Substitutions in a nanobody against a DUF302 protein

The target is the DUF302 domain-containing protein from Lysobacter pythonis: MRAGAAPGAALHSAASRGDVDATVAALRVAFEAKGIRVFAVIDHAGAAREAGLAMPPTKVIVFGNPKGGTPLMLAHPSLALDLPMRVLVRETAPGRAEVLWHAPSDMERGQGLPAGTLDGLKPLGALVRETVDALGR

The starting nanobody, numbered sequentially along its chain: EVQLQASGGGLVQPGGSLRLSCAASGITFSIDFMSWYRQAPGKQREVVATIFINGFTIYQDSVEGRFTISRDMAKNTVYLQMNSLKPEDTAVYFCNALPLRKKVKVYWGQGTQVTVSS

Predicted complex (target, then binder):
């Protein structure tokens, strides 16, 4: 954690009562139900295993809605680097996970955009939080 | 091992209603969430509704307000009440679930046909 830097908190987070696979499964069904496209699921632990290495379960979901993202990228082409959104789902302990994602305000600062430019992405983060909070263990 | 089997489909006129049921064969088990899916001819299977263990529900936009997912914990059964049915709802409907316990494997059933036409 950077010391003394309060504005622009690093990452949004949600603790999951499920493991990584359960958490990813819940997020996928929530996104798909709402017409949010899942472009990819990156399996870092699987890739590590293919390389002869080991790490705890760690997955990244790449997701978004072209109807929302396309106008943003037309207005600000460099946003194509940061869109679509990503969530990290990582093991914190056996059978438990956490979900992390970038705040839209941090993306704005990184791109030099006025505050509020990416407010349209906030509902995606809300859905992530609501879905993760709904899991039981 | 558990197989989830959907039932309750049929032929109905536009504007009609159906109630689908999803029951486990085999032993009773606990789930994190349960989803209803549907697959129309020539289309990919899609998620229609999901209910989580804490009661939170998520619906596809095209069915929100018309379909209601619910759960009877005593009967270990999940339902989909479908009202104001439209021809676009014609599909085979499936249910699936994510179990709380990793050792319980859940298998798809064959689904139940819903046909909405005059």
């Amino acid at each position: 954690m950077r010391a003394g830097a309060a504005p622009g908190a690093a990452l949004h987070s949600a603790a999951s009562r499920g493991d990584v696979d359960a958490t990813v499964a819940a997020l996928r069904v929530a996104f798909e139900a709402k017409g949010i496209r899942v472009f990819a699921v990156i399996d870092h632990a699987g890739a590590a295993r293919e390389a002869g290495l080991a790490m705890p379960p760690t997955k990244v979901i790449v997701f978004g809605n072209p109807k929302g993202g396309t106008p943003l990228m037309l207005a600000h082409p460099s946003l194509a680097l940061d869109l679509p959104m990503r969530v990290l789902v990582r093991e914190t302990a056996p059978g438990r996970a956490e979900v992390l994602w970038h705040a839209p305000s941090d993306m704005e600062r990184g791109q030099g955009l006025p505050a509020g430019t990416l407010d349209g992405l906030k509902p995606l983060g809300a859905l992530v939080r609501e879905t993760v909070d709904a899991l039981g263990r | 091992e558990v197989q989830l089997q959907a039932s309750g489909g049929g032929l109905v006129q536009p504007g009609g209603s159906l109630r689908l049921s999803c029951a486990a064969s085999g032993i009773t088990f606990s789930i994190d969430f349960m989803s209803w899916y549907r697959q129309a001819p020539g289309k990919q299977r899609e998620v229609v509704a999901t209910i989580f263990i804490n009661g939170f529900t998520i619906y596809q936009d095209s069915v929100e307000g018309r379909f209601t997912i619910s759960r009877d914990m005593a009967k270990n059964t999940v339902y989909l009440q479908m009202n104001s049915l439209k021809p676009e709802d014609t599909a085979v409907y499936f249910c699936n679930a994510l179990p709380l316990r990793k050792k319980v494997k859940v298998y798809w059933g064959q689904g139940t046909q819903v046909t909405v036409s005059s």

Structures and outcomes here are all computed, not measured, with each effect judged from a model of how the two proteins meet.

1. The template, meaning the best design so far, begins as the starting nanobody. Its CDR2 residue Phe56 rests on the target's Glu130 and Ala134, and Ile58 on the target's Ala30 and Lys34. What does F56W/I58P do? Prediction: The pair is expected to hurt badly. Trp56 additionally reaches the target's Leu127 and Thr131, but Pro58 only grazes Lys34, and the binder's Asp61 loses its salt bridge to that lysine. Proline may distort the CDR2 strand, though either substitution could be responsible.

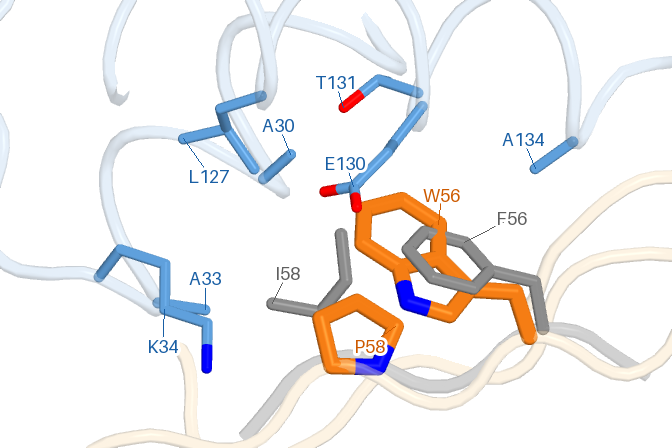
F56W/I58P, with old side chains in gray, new ones in orange and target residues in blue, including Ala30, Lys34, Glu130 and Ala134. In every panel, a dashed line is a polar contact in that particular model; the text follows the consensus of the predictions, so the two can differ.

2. Phe33 in CDR1 lies against the target's Ala25, Ala26, Val29 and Leu135, while Ile58 covers the target's Ala30 and Lys34. How does F33L/I58W fare? Prediction: This mutant is expected to hurt severely, and it yields no reliable bound structure. Tryptophan may be too bulky at 58, but the effect of Leu33 cannot be separated out.

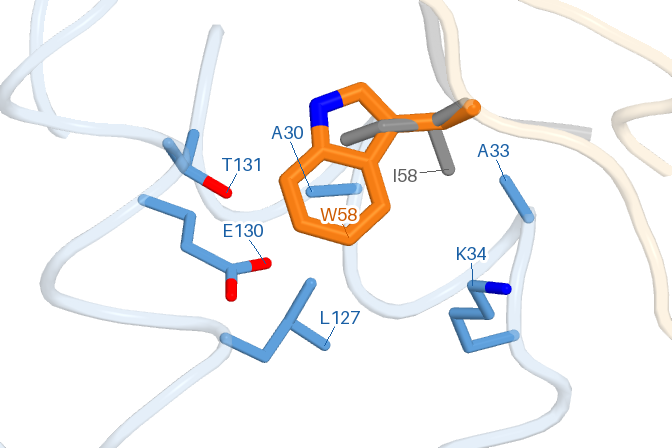
I58W near the target's Ala30, Ala33 and Lys34.

3. Tyr59 in CDR2 hydrogen-bonds through its backbone to the target's Lys34. Does Y59F make a difference? Prediction: Little change is expected, and the template stays. Phe59 keeps the bond, which does not involve the missing hydroxyl. The binder's Phe52 slips off the target's Ala26 at no evident cost.

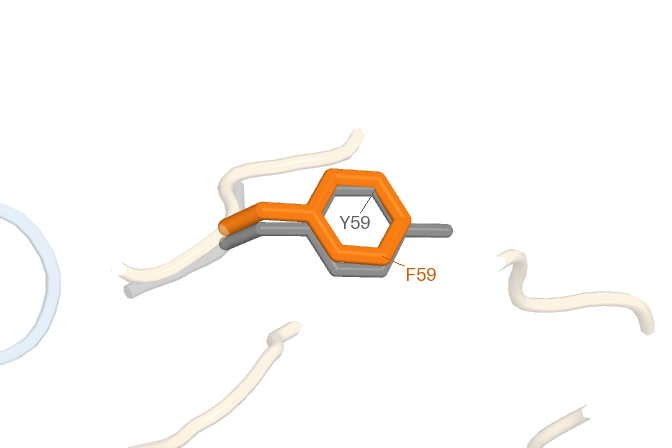
Y59F, with no target residue near enough to be drawn.

4. Phe52 in CDR2 spans the target's Ala26, Thr131, Ala134 and Leu135. What happens with F52L? Prediction: On its own, this substitution is expected to hurt greatly, leaving the binder's placement uncertain. Leucine is also hydrophobic, so the likely loss is the broad, flat ring that covers this mostly nonpolar patch.

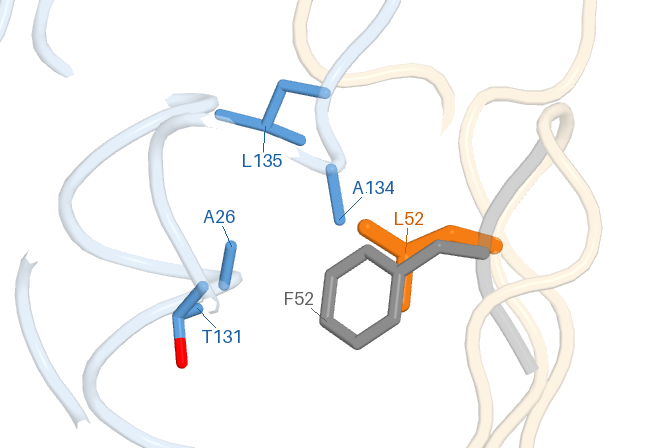
F52L, overlaid on the template's pose, with the target's Ala26, Thr131, Ala134 and Leu135.

5. Asp32 in CDR1 hydrogen-bonds to the backbone of the target's Gly136, and Asn54 in CDR2 leans on the target's Ala134. What follows from D32P/N54D? Prediction: Together they are expected to hurt a great deal, and no convincing complex emerges. Proline could reshape CDR1, or Asp54 could put a negative charge beside backbone carbonyl oxygens at the end of a target helix. This mutant cannot distinguish the two.

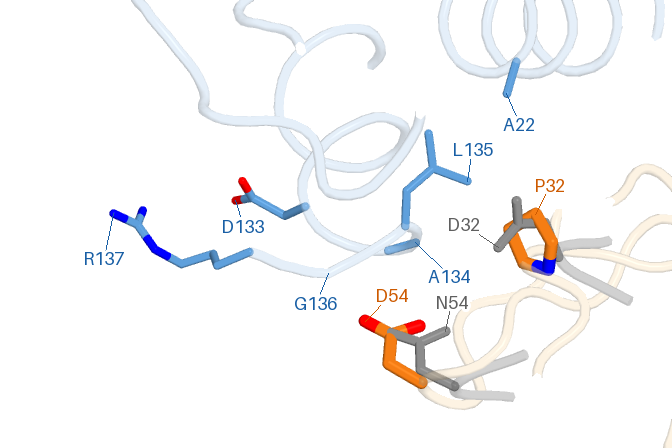
D32P/N54D beside the target's Ala134, Leu135, Gly136 and Arg137.

6. The binder's Phe33 and Phe52 both touch the target's Ala26 and Leu135. How does F33Y/F52L compare with the template? Prediction: It is expected to hurt heavily, with no dependable bound pose. F52L does the same alone, so all we learn about tyrosine at 33 is that it does not compensate.

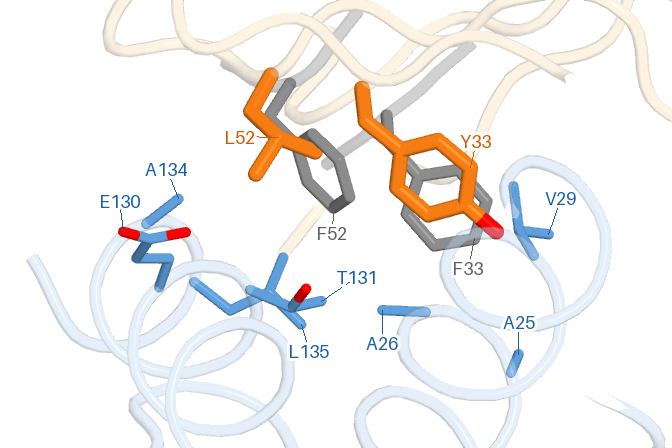
F33Y/F52L with the target's Ala25, Ala26, Val29, Thr131, Ala134 and Leu135.

7. Neither Pro99 nor Lys102 in CDR3 touches the target consistently. What is the effect of P99F/K102N? Prediction: These substitutions are expected to hurt. Phe99 finds no lasting partner, and Asn102 just brushes the target's Asp19. Elsewhere, the binder's Leu100 gains the target's Ala22, but its Asp32, Phe33 and Phe52 each lose a contact. An altered CDR3 shape may be nudging the other loops.

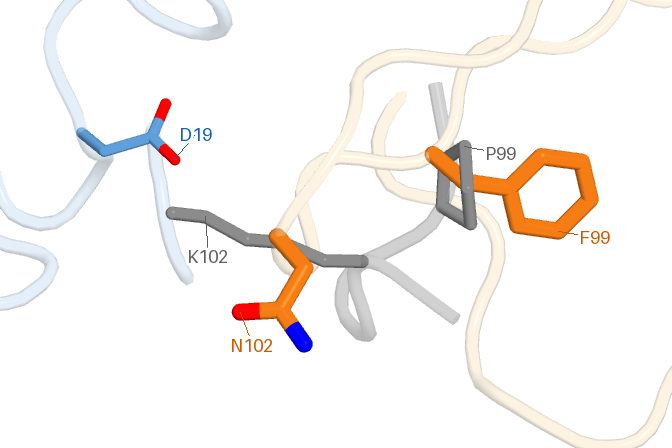
P99F/K102N with the target's Asp19.

8. Ser35 in CDR1 skims the target's Val29, and Ile53 in CDR2 lightly touches the target's Ala134, Leu135 and Gly136. Where does S35V/I53E lead? Prediction: The mutant is expected to hurt considerably and cannot be placed on the target with confidence. Glutamate may be poorly suited to these nonpolar neighbors, or valine may crowd position 35, but neither is tested alone.

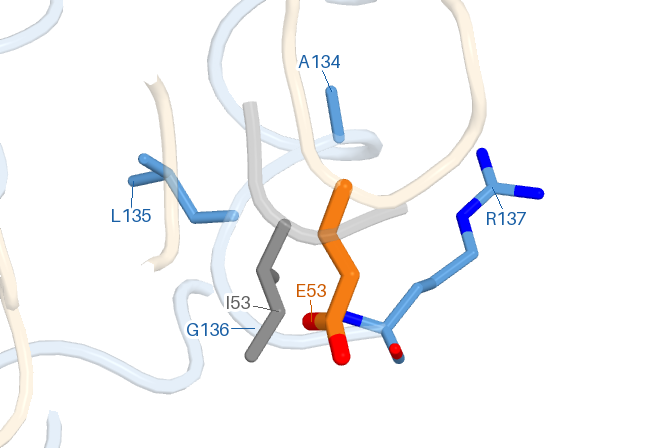
I53E near the target's Ala134, Leu135, Gly136 and Arg137.

9. The binder's Asn54 sits against the target's Ala134. What does N54S do? Prediction: It is expected to leave things about as they are, so it is not carried forward. Ser54 keeps the contact and adds a hydrogen bond to the Ala134 backbone, while the binder's Lys102 forms a salt bridge with the target's Asp21. Such bonds may gain little when they merely replace bonds to water.

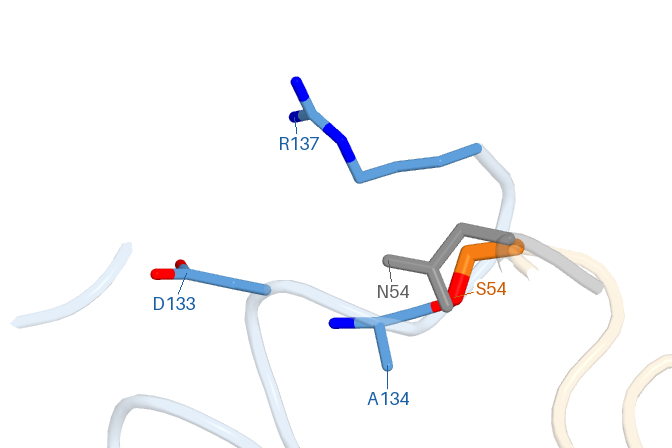
N54S beside the target's Asp133, Ala134 and Arg137.

10. The ring of the binder's Phe33 meets the target's Ala25, Ala26, Val29 and Leu135. How does F33I fare? Prediction: This substitution is expected to help, and the mutant becomes the template. Ile33 contacts only Ala26. The binder's Ile58 now reaches the target's Ala33, and its Leu100 takes over the target's Ala22 from Leu98. Lost are the binder's Asp32 hydrogen bond and its Phe52 contact with Ala26. A more compact side chain may let the binder settle better against the helix, even though it touches less itself.

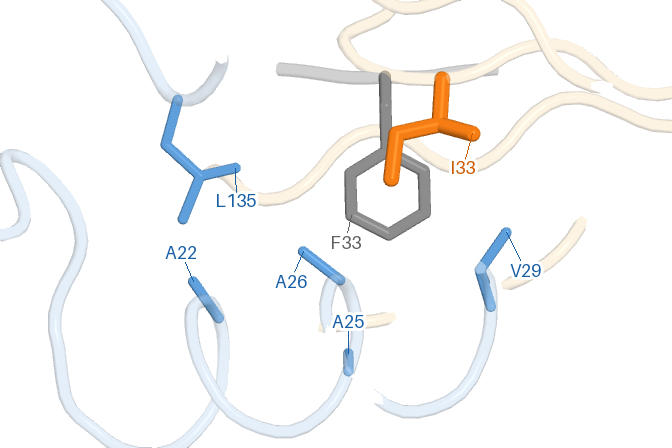
F33I with the target's Ala22, Ala25, Ala26, Val29 and Leu135.

11. In the Ile33 template, Phe56 lies across the target's Glu130, Thr131 and Ala134. What happens with F56D? Prediction: Aspartate here is expected to hurt sharply, and no trustworthy binding arrangement is found. It gives up the ring's nonpolar surface and probably brings a negative charge close to Glu130, which would repel it.

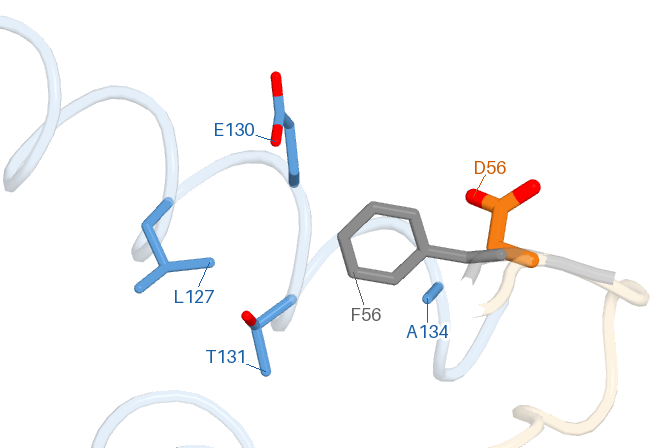
F56D near the target's Leu127, Glu130, Thr131 and Ala134.

12. The binder's Asn54 still rests on the target's Ala134, while Arg101 in CDR3 has no stable target contact. What comes of N54T/R101K? Prediction: The pair is expected to help, and both substitutions join Ile33 in the template. Thr54 stays against Ala134 and hydrogen-bonds to its backbone, while Lys101 has no regular partner. Serine made that bond in mutant 9 without benefit, so the bond alone may not explain the gain. Threonine's methyl group could improve the fit, but an indirect contribution from Lys101 is also possible.

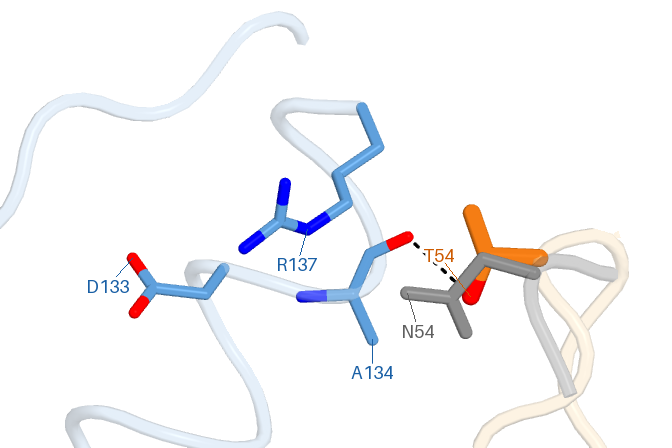
N54T beside the target's Asp133, Ala134 and Arg137.

13. The binder's Ile33 touches the target's Ala26. What is the effect of I33W? Prediction: Tryptophan is expected to hurt substantially. It reaches the target's Ala22 and Leu135 as well as Ala26, but the binder shifts. Framework residue Tyr37 loses the hydrogen bond and packing it has with the target's Glu32 in the template, and Ile58 leaves the target's Ala33. The large ring probably props the binder out of position, consistent with isoleucine outperforming phenylalanine here.

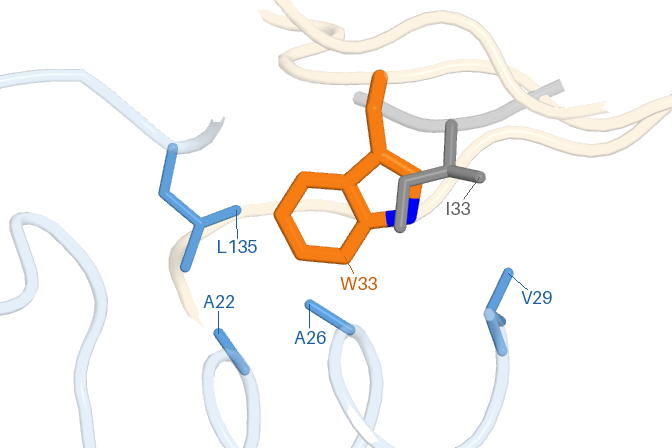
I33W with the target's Ala22, Ala26, Val29 and Leu135.

14. The binder's Ser35 grazes the target's Val29, and Val104 in CDR3 rests against the target's Asp21. How does S35D/V104R compare? Prediction: These substitutions are expected to hurt markedly. Arg104 makes no lasting contact, despite the prospect of pairing with Asp21, and Asp35 still only grazes Val29. The binder's Tyr37 again parts from the target's Glu32. Asp35 may be costly to bury near a valine, though the loss of Val104 could matter too.

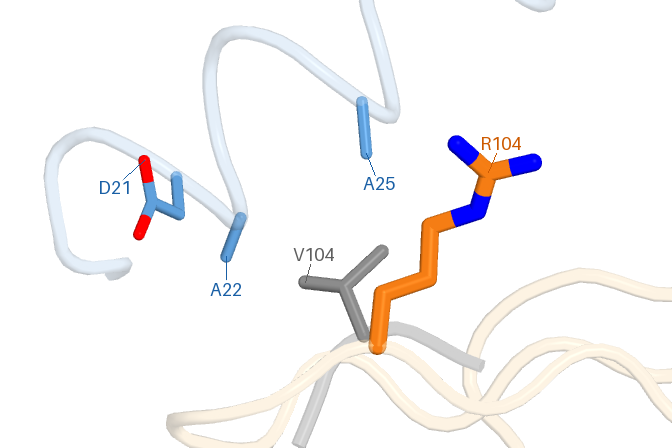
V104R near the target's Asp21, Ala22 and Ala25.

15. The binder's Ile58 now covers the target's Ala30, Ala33 and Lys34. What does I58K do? Prediction: Lysine is expected to hurt badly, with no well-defined complex. A flexible, charged side chain is probably a poor match for two alanine methyl groups, and it may also repel Lys34. The mutants with proline or tryptophan here also fared poorly, although each carried a second substitution.

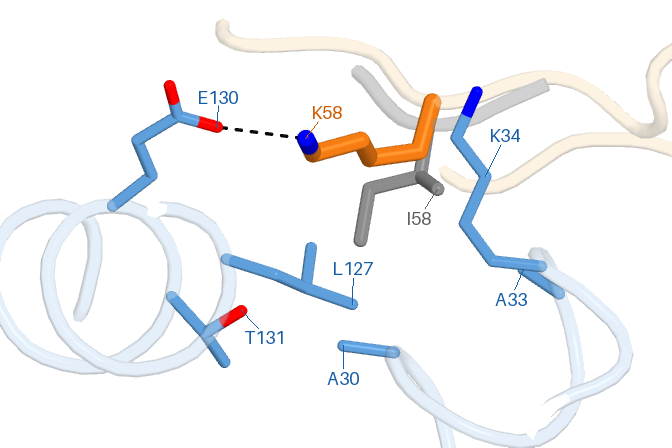
I58K near the target's Ala30, Ala33 and Lys34.

16. In the current template, Phe52 lies on the target's Thr131 and Ala134. What follows from F52T? Prediction: The substitution is expected to hurt, so the template is kept. The binder adopts a different pose, with Thr52 against the target's Val29. As with leucine, losing the ring seems to remove an anchor for the original arrangement. The contacts do not explain why threonine costs less than leucine did in the earlier template.

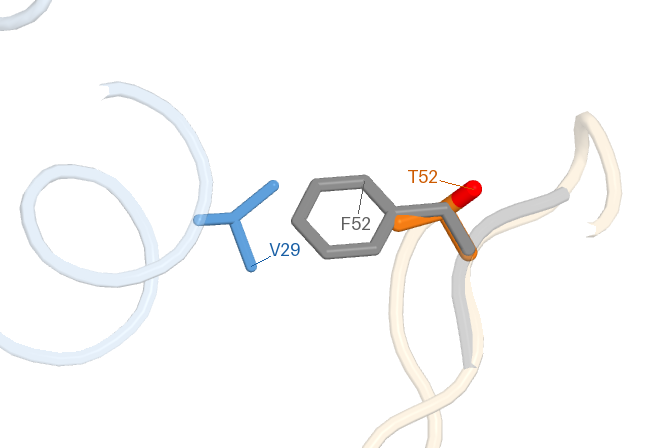
F52T with the target's Val29, the template overlaid on the mutant's pose.

The best design is mutant 12, which carries F33I/N54T/R101K. It is predicted to be a large improvement on the starting nanobody, and its interface is modelled with confidence.

Its sequence is: EVQLQASGGGLVQPGGSLRLSCAASGITFSIDIMSWYRQAPGKQREVVATIFITGFTIYQDSVEGRFTISRDMAKNTVYLQMNSLKPEDTAVYFCNALPLKKKVKVYWGQGTQVTVSS

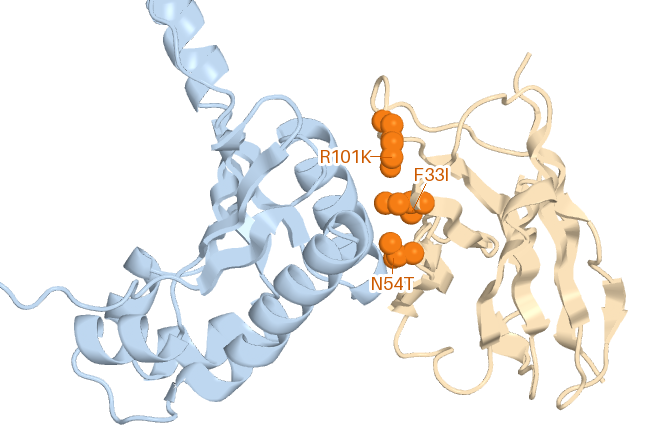
The whole final complex, with the target in pale blue, the binder in pale orange and the side chains that differ from the start as orange spheres.

The predictions favor a binder that covers two alanine-rich helical stretches of the target with closely fitted nonpolar side chains, chiefly from CDR2. Against the target's Glu130, Thr131 and Ala134, they favor aromatic rings at binder positions 52 and 56. Thr54 adds a hydrogen bond to the Ala134 backbone, although its benefit is seen only together with Lys101. On the other stretch, they favor compact, branched hydrophobic residues: Ile33 on the target's Ala26, and Ile58 on the target's Ala30, Ala33 and Lys34.

Around this core, the best model has the binder's Asp61 and Glu64 forming salt bridges with the target's Lys34, and its Tyr37 hydrogen-bonding to the target's Glu32. The binder's Val47, Thr50, Leu100 and Val104 add packing. Of these supporting positions, only 104 is varied, and never alone. Position 59 binds through its backbone and accepts tyrosine or phenylalanine.

The predictions argue against tryptophan at binder position 33, leucine or threonine at 52, aspartate at 56 and lysine at 58. With less certainty, since they come from paired substitutions, they also discourage proline at 32 or 58 and acidic residues at 35, 53 or 54. Throughout, they favor a side chain that lets its neighbors fit over one that simply touches more of the target.